# Side-chain changes in a minibinder against a DUF5615 protein

The starting design is a helical minibinder of 92 residues that rests its second and third helices against a bacterial DUF5615 domain-containing protein.

Target sequence: MRVLLDENLPHDLARVIPGHAVSTVQGLGWAGTKNGALLKRAGGECDVFVTMDGNIEHQQDLVNLPFGVVVIGAASNRMADLQPVIPDLLQAIGGVGLGEVRRVGIPPKGRERFRTAR

Starting binder sequence: SGLSKAEERREVRRLKPELERFLDRLFALIDKVDSPELRAKYRKKARRIRKHNRKVGLGEYGIMPTIVRHADMLERQARQAYEADQRRRAAQ

Predicted structure:
């Protein structure tokens, strides 16, 4: 899969996504592009878009996107906070469908909830 | 893509019907999966892939490889589920 990492994700995250062609929003020269324009640009350039922006679900008609979206929930964008999410992130990248959004990691609300349902 | 515009249009014309036939086989594979929940999940994904394939215009070659890769990944998932079903049946 071609995986596009949103600009709020650390560069080092690309190193822990084996078996995929990983690009970044910054690496494509798209830094600062707003979500609507970013998602439109991403069509034809990625198979899966990865972000920490939970608001993406509310802003766009996601079912018509020609790629899958994975939203990471973590305490911060630091690698130490992302490390626990990586196994579920890899499964989501391999499993998310066209025009789908899959959330991995902690929920957007304060308390961590269930992580044992598979 | 490294293709001319004319080559891209020819690829869209070729790939759309090939992907429709692949999806027909994929739906047949999905129907063999034992889990009703997995069948429903995989059918929904396959229908969405078909919808995207049908919407591809001749000038939109750039999204065809993504549609193909998602179809291929879904086929692998459905086949793995089917093969797991066969192993469970053989163990009974």
């Amino acid at each position: 899969m071609r995986v596009l990492l949103d600009e709020n994700l650390p560069h080092d995250l690309a190193r822990v996504i084996p078996g995929h062609a990983v690009s970044t929003v910054q690496g494509l020269g798209w830094a600062g592009t707003k979500n609507g324009a970013l998602l439109k640009r991403a069509g034809g350039e990625c198979d899966v878009f990865v972000t920490m922006d939970g608001n993406i679900e509310h802003q766009q008609d996601l079912v018509n996107l020609p790629f899958g979206v994975v939203v990471i929930g973590a305490a911060s964008n630091r690698m130490a906070d992302l490390q626990p999410v990586i196994p579920d992130l890899l499964q989501a990248i391999g499993g998310v469908g066209l025009g789908e959004v899959r959330r991995v990691g902690i929920p957007p609300k304060g308390r961590e909830r269930f992580r044992t349902a598979r | 893509s490294g293709l001319s515009k004319a080559e891209e249009r020819r690829e869209v014309r070729r790939l759309k019907p090939e992907l429709e036939r692949f999806l027909d086989r994929l739906f047949a594979l999905i129907d063999k999966v034992d889990s009703p929940e997995l069948r429903a999940k995989y059918r929904k994904k396959a229908r969405r892939i078909r919808k995207h394939n049908r919407k591809v215009g001749l000038g939109e070659y750039g999204i065809m490889p993504t549609i193909v890769r998602h179809a291929d990944m879904l086929e692998r998932q459905a086949r793995q589920a089917y093969e797991a079903d066969q192993r469970r049946r053989a163990a009974q």

All structures and binding outcomes here come from computational prediction, not from measurement.

Binder helix 2 lies along the target's stretch from Gly95 to Glu100, with the binder's Ile49 and His52 against target Leu98. Helix 3 also reaches Leu98, and gathers its Thr66, Arg69 and His70 around target Asp47. Each variant is made from the best design so far, called the parent.

## H70E

His70, on binder helix 3, rests against target Met1, Gly97 and Leu98 and hydrogen-bonds to the backbone of Asp47 and Val96. Changing it to glutamate brings a large predicted loss. The variant cannot be placed reliably on the target. Glutamate probably fails to replace the ring's packing and hydrogen bonds, and it would put a negative charge near target Asp47.

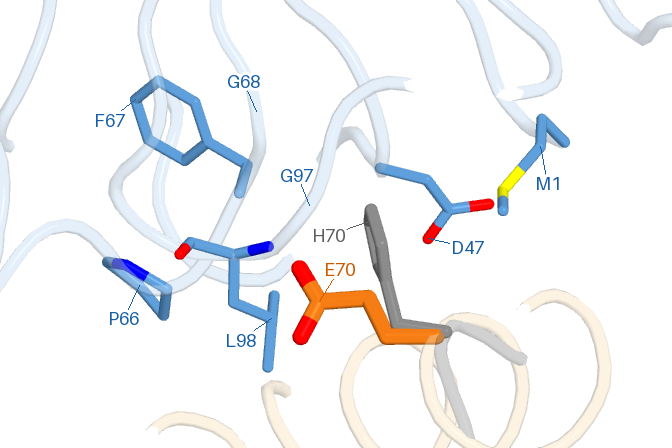
H70E laid onto the parent's pose near target Met1, Asp47, Gly97 and Leu98, with the old side chain gray, the new one orange and target residues blue. The close-ups each come from a single predicted structure, whose polar contacts are dashed; the text follows the consensus of the predictions, so the two can differ.

## R48L/H52I

On binder helix 2, Arg48 hydrogen-bonds to the backbone of target Gly99, and His52 leans on target Leu98. With leucine and isoleucine in their places, the design is predicted to bind far worse. No dependable arrangement of the complex emerges, so contacts cannot show whether one change or the combination is responsible.

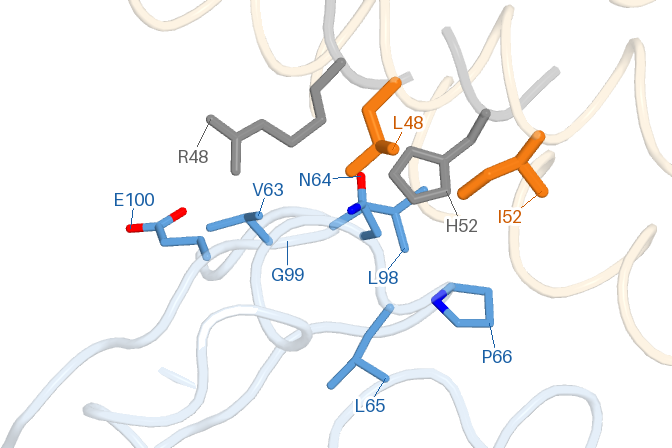
R48L/H52I beside target Val63 to Pro66 and Leu98 to Glu100.

## H52F

Binder His52, whose one partner is target Leu98, now changes alone to phenylalanine. The result is a predicted gain, and this variant becomes the parent. Phe52 keeps Leu98 and also meets target Asn64, Leu65 and Pro66, while binder Arg48 gains hydrogen bonds to the backbone of target Val63 and Leu98. A less polar side chain seems to suit this largely hydrophobic patch between two target loops.

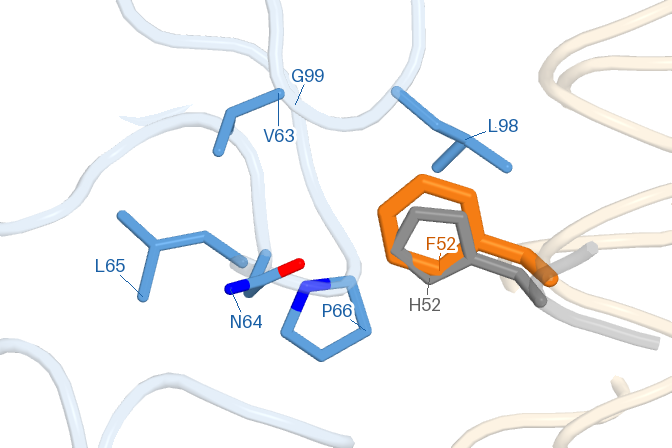
H52F among target Asn64, Leu65, Pro66 and Leu98.

## G57A

Gly57 sits in the loop between binder helices 2 and 3, without a lasting target contact. Alanine leaves predicted binding about the same, and the parent stays. Ala57 finds no partner either, and binder Ile67 loses its contact with target Leu98. The loop apparently has room for a methyl group.

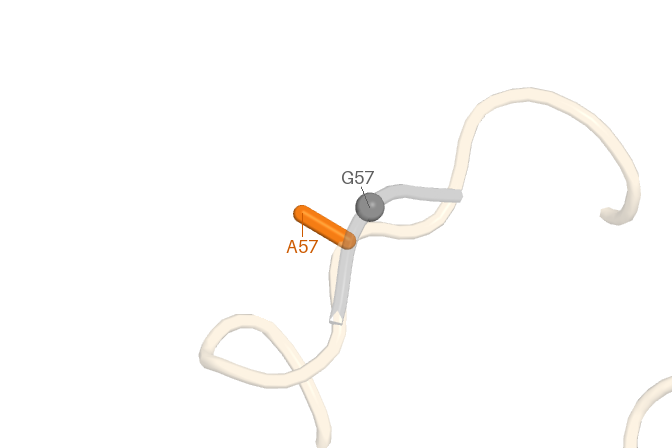
G57A, with no target residue near enough to show.

## F52V/I67L

Binder Phe52 spans target Asn64, Leu65, Pro66 and Leu98, and Ile67 on helix 3 also touches Leu98. The variant with valine and leucine is expected to bind about as well as the parent, which is kept.

Val52 holds only Leu98, and Leu67 just grazes it. Binder Arg48 trades its bond to target Val63 for a salt bridge with Glu100, binder Ile49 settles against Leu98, and the backbone of binder Gly62 hydrogen-bonds to target Arg2. These additions may offset the missing ring.

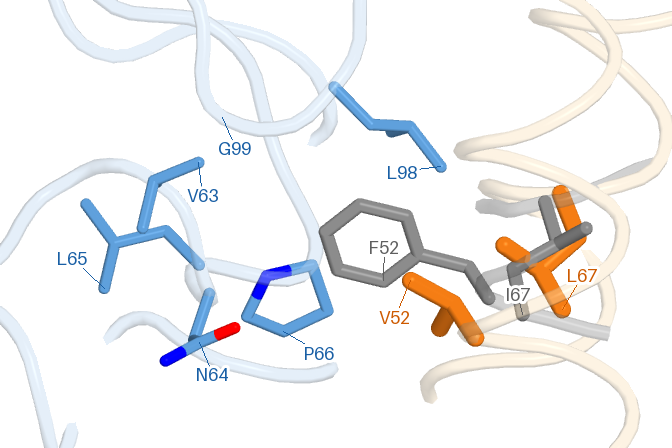
F52V/I67L near target Asn64, Leu65, Pro66 and Leu98.

## R48E/I63M

Binder Arg48 hydrogen-bonds to the backbone of target Val63 and Leu98 and lies against Gly99, while Ile63 on helix 3 touches target Pro66. Glutamate and methionine here are expected to make a weaker binder. Glu48 only brushes Leu98, and Met63 reaches target Gly43 as well as Pro66. A negative charge near target Glu100 is a plausible cause, though the two changes are not separated.

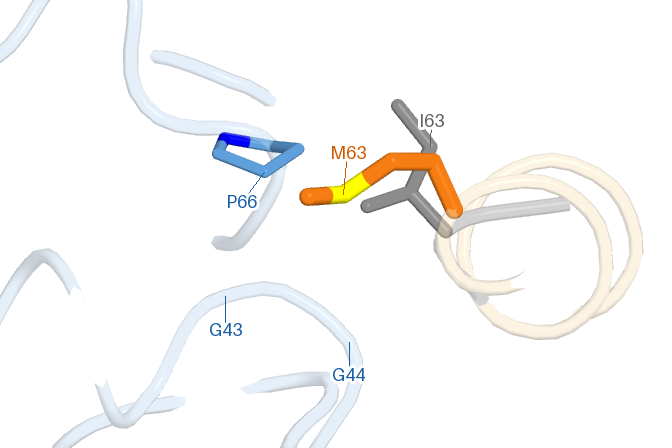
I63M with target Gly43, Gly44 and Pro66.

## Q77N

Gln77, on binder helix 3, hydrogen-bonds to the backbone of target Gly94. Shortened to asparagine, it gives a design predicted to bind better, and the change is carried forward. Asn77 makes the same bond, while binder Ile67 eases away from target Leu98. The shorter amide may hold that bond with less flexibility to give up, but the contacts alone do not explain the gain.

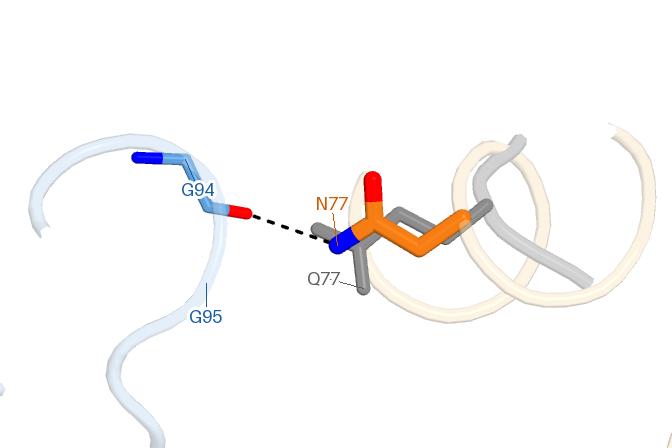
Q77N next to target Gly94 and Gly95.

## K51R/A71G

Neither Lys51 on binder helix 2 nor Ala71 on helix 3 engages the target consistently. Changing them to arginine and glycine makes little predicted difference, and the pair is not kept. The new residues also stay out of contact. Arginine preserves the charge, and any cost of glycine to the helix does not show in this pairing.

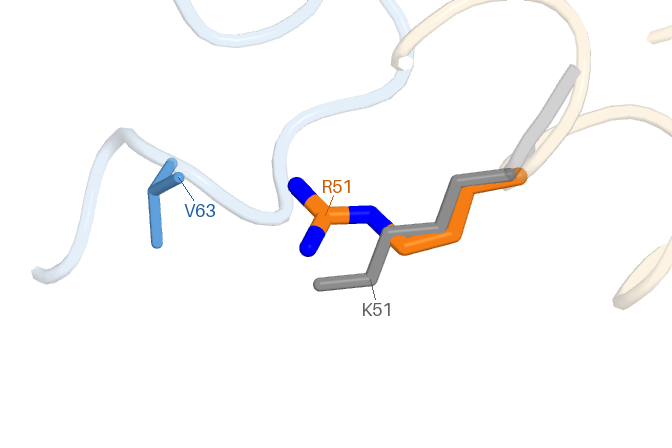
K51R with target Val63.

## F27L/P65M

Phe27 on binder helix 1 and Pro65 on helix 3 have no regular target partners. Leucine and methionine at these positions yield a predicted gain, and both pass into the parent. Neither forms a steady target contact, so the interface offers no direct explanation. Replacing proline might regularize helix 3, or leucine might adjust the binder's own packing, but neither change can be credited alone.

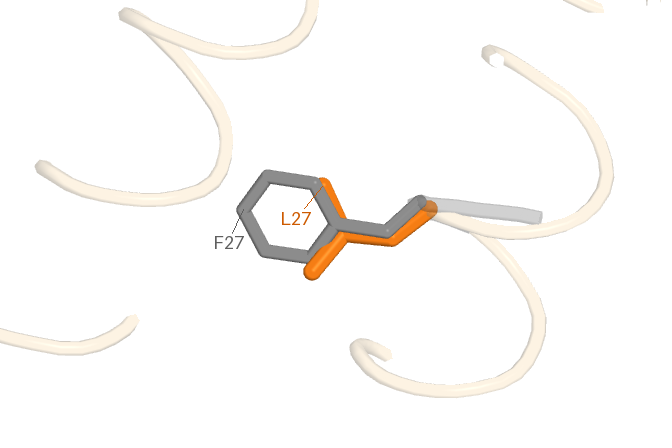
F27L, with no target residue close enough to be drawn.

## R48T

Binder Arg48 hydrogen-bonds to the backbone of target Val63 and Leu98 and also presses against Leu98. With threonine, predicted binding is essentially unchanged, and the parent keeps arginine. Thr48 retains the Leu98 packing without either hydrogen bond. Those bonds therefore appear dispensable, perhaps because fixing a long, flexible side chain costs about as much as they return.

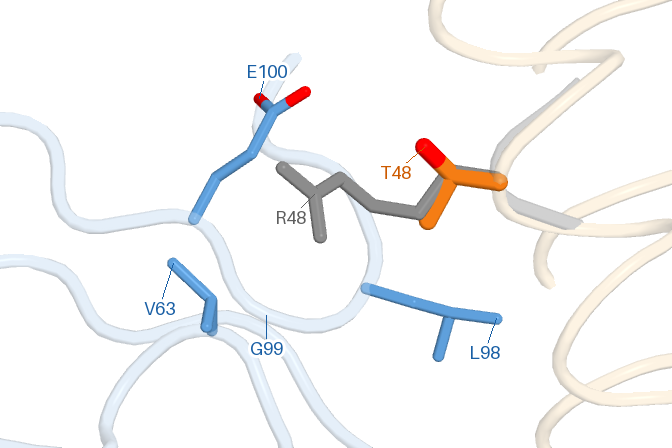
R48T near target Val63, Leu98, Gly99 and Glu100.

## T66F/I67V

On binder helix 3, Thr66 fits against target Asp47 and hydrogen-bonds to Arg2, Asp47 and the backbone of Cys46. Its neighbor Ile67 only skims target Leu98. Phenylalanine and valine here are expected to make a far weaker binder, for which no trustworthy binding position is found. The likelier cause is T66F, which removes a hydroxyl and forces a bulky ring into a polar site, although it is not tested alone.

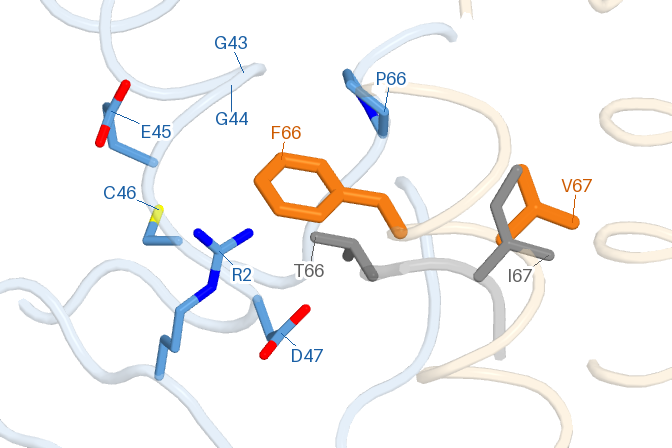
T66F/I67V beside target Arg2, Cys46, Asp47 and Pro66.

## F52Y/I63V

Binder Phe52 covers target Asn64, Leu65, Pro66 and Leu98, and binder Ile63 meets target Gly43 and Pro66. Tyrosine and valine give neither a predicted gain nor a loss, so the parent stands. Tyr52 gives up packing against Asn64 but adds hydrogen bonds to the backbone of target Val63 and Leu65. The binder's smaller Val63 reaches only Pro66. New bonds and lost packing may roughly cancel.

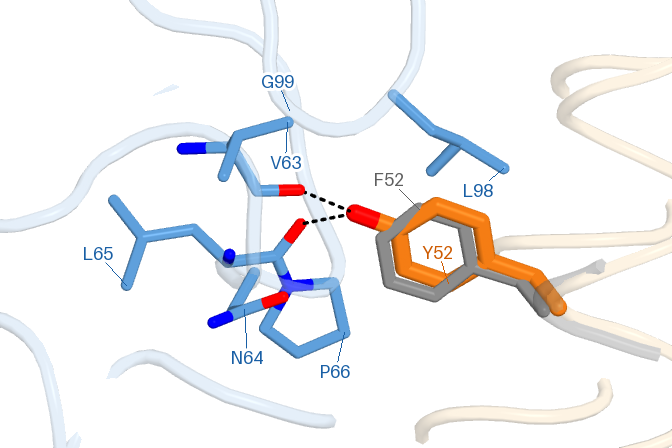
F52Y among target Val63, Leu65, Pro66 and Leu98.

## G62Q

Gly62, early in binder helix 3, makes glancing contact with target Arg2 and Gly44. The glutamine variant is predicted to bind much like the parent and is not carried forward. Gln62 settles against Gly44, but binder Thr66 loses its bond to the backbone of target Cys46, which may be an even trade.

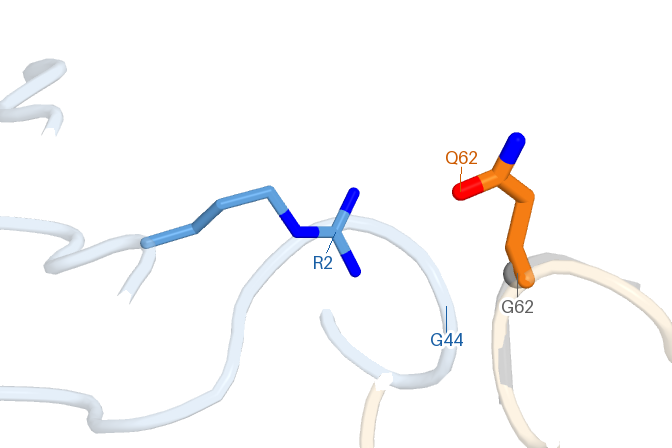
G62Q with target Arg2 and Gly44.

## F52M/R69F

Binder Phe52 bridges target Asn64 to Pro66 and Leu98. Arg69, on helix 3, forms a salt bridge with target Asp47 and lies against both it and the like-charged Arg2. Methionine and phenylalanine produce a large predicted loss, and the modelled complex is too uncertain to assign contacts. Leaving Asp47 without its charged partner plausibly outweighs any relief of repulsion from Arg2, though Met52 may contribute too.

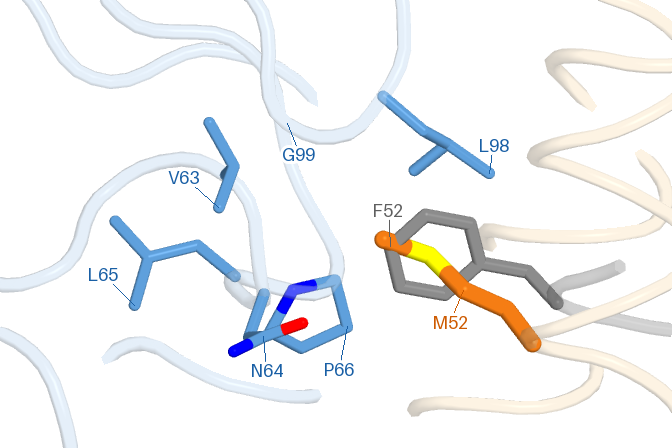
F52M near target Asn64, Leu65, Pro66 and Leu98.

## K45N

Lys45, on binder helix 2, forms a salt bridge with target Glu100 and a hydrogen bond to the backbone of Gly95. Asparagine is expected to give a similarly strong binder, so lysine stays. Asn45 has only faint contact with target Gly95, Gly97 and Glu100. The salt bridge seems to add little, as is common where water competes for the charges.

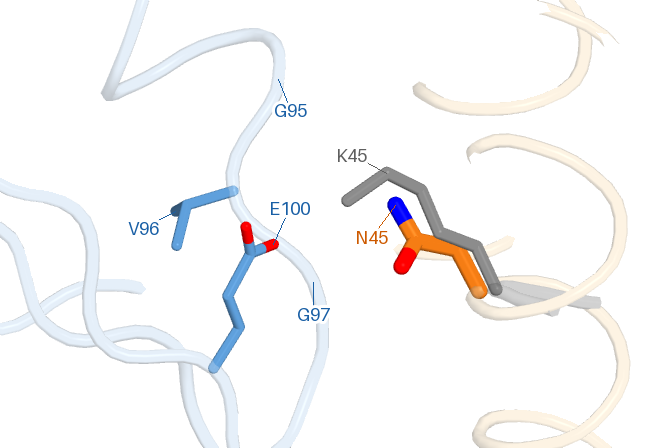
K45N beside target Gly95, Val96, Gly97 and Glu100.

## F52K/I63Q

Binder Phe52 and Ile63 both rest on target Pro66, with the ring also reaching Asn64, Leu65 and Leu98 and the isoleucine reaching Gly43. With lysine and glutamine, the design is predicted to bind far worse. It has no convincing placement on the target. Charged and polar groups are probably costly to bury on this hydrophobic patch, though each change's share is unknown.

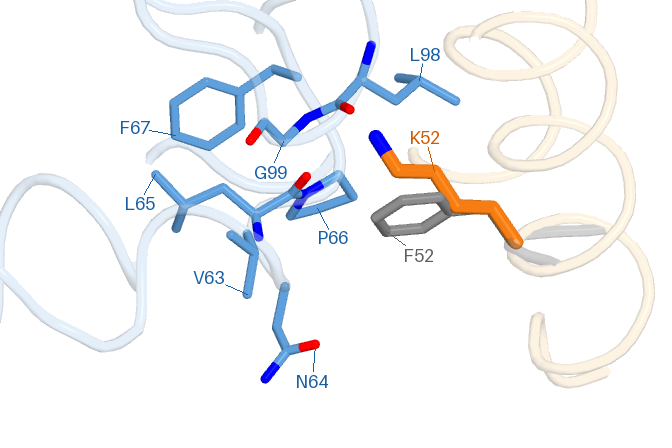
F52K laid onto the parent's pose near target Leu65, Pro66, Phe67 and Leu98.

## The final design: F27L/H52F/P65M/Q77N

The best design overall carries F27L/H52F/P65M/Q77N. It is predicted to bind far better than the starting design, and its interface is modelled with confidence.

Final binder sequence: SGLSKAEERREVRRLKPELERFLDRLLALIDKVDSPELRAKYRKKARRIRKFNRKVGLGEYGIMMTIVRHADMLERNARQAYEADQRRRAAQ

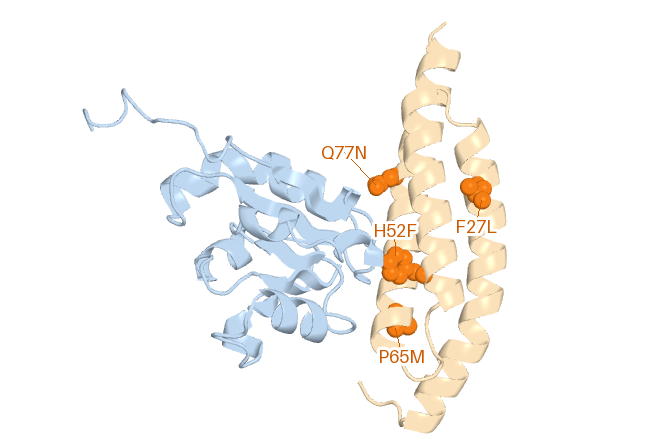
The whole final complex, with the target pale blue, the binder pale orange and the side chains of F27L/H52F/P65M/Q77N as orange spheres.

## What this target wants from a binder

The predictions favor a binder that satisfies two neighboring surfaces. The hydrophobic patch of target Leu65, Pro66 and Leu98 suits phenylalanine at binder position 52, supported by an aliphatic residue at 63. Tyrosine or valine at 52 is tolerated in the pairings tried.

The polar site around target Asp47 favors a small hydroxyl side chain at binder position 66, arginine at 69 and histidine at 70, although only His70 is tested alone. Farther along helix 3, Met73 covers target Met1 and Gly94, and asparagine is preferred to glutamine at 77. Away from the contacts, binder Leu27 and Met65 are favored as a pair.

Binder positions 45 and 48 are more forgiving, accepting asparagine and threonine respectively. The predictions argue against glutamate at 70 and against the pairs that put phenylalanine at 66 or 69, glutamate at 48, or lysine and glutamine at 52 and 63. They also disfavor R48L/H52I, so adding hydrophobic side chains is not enough by itself.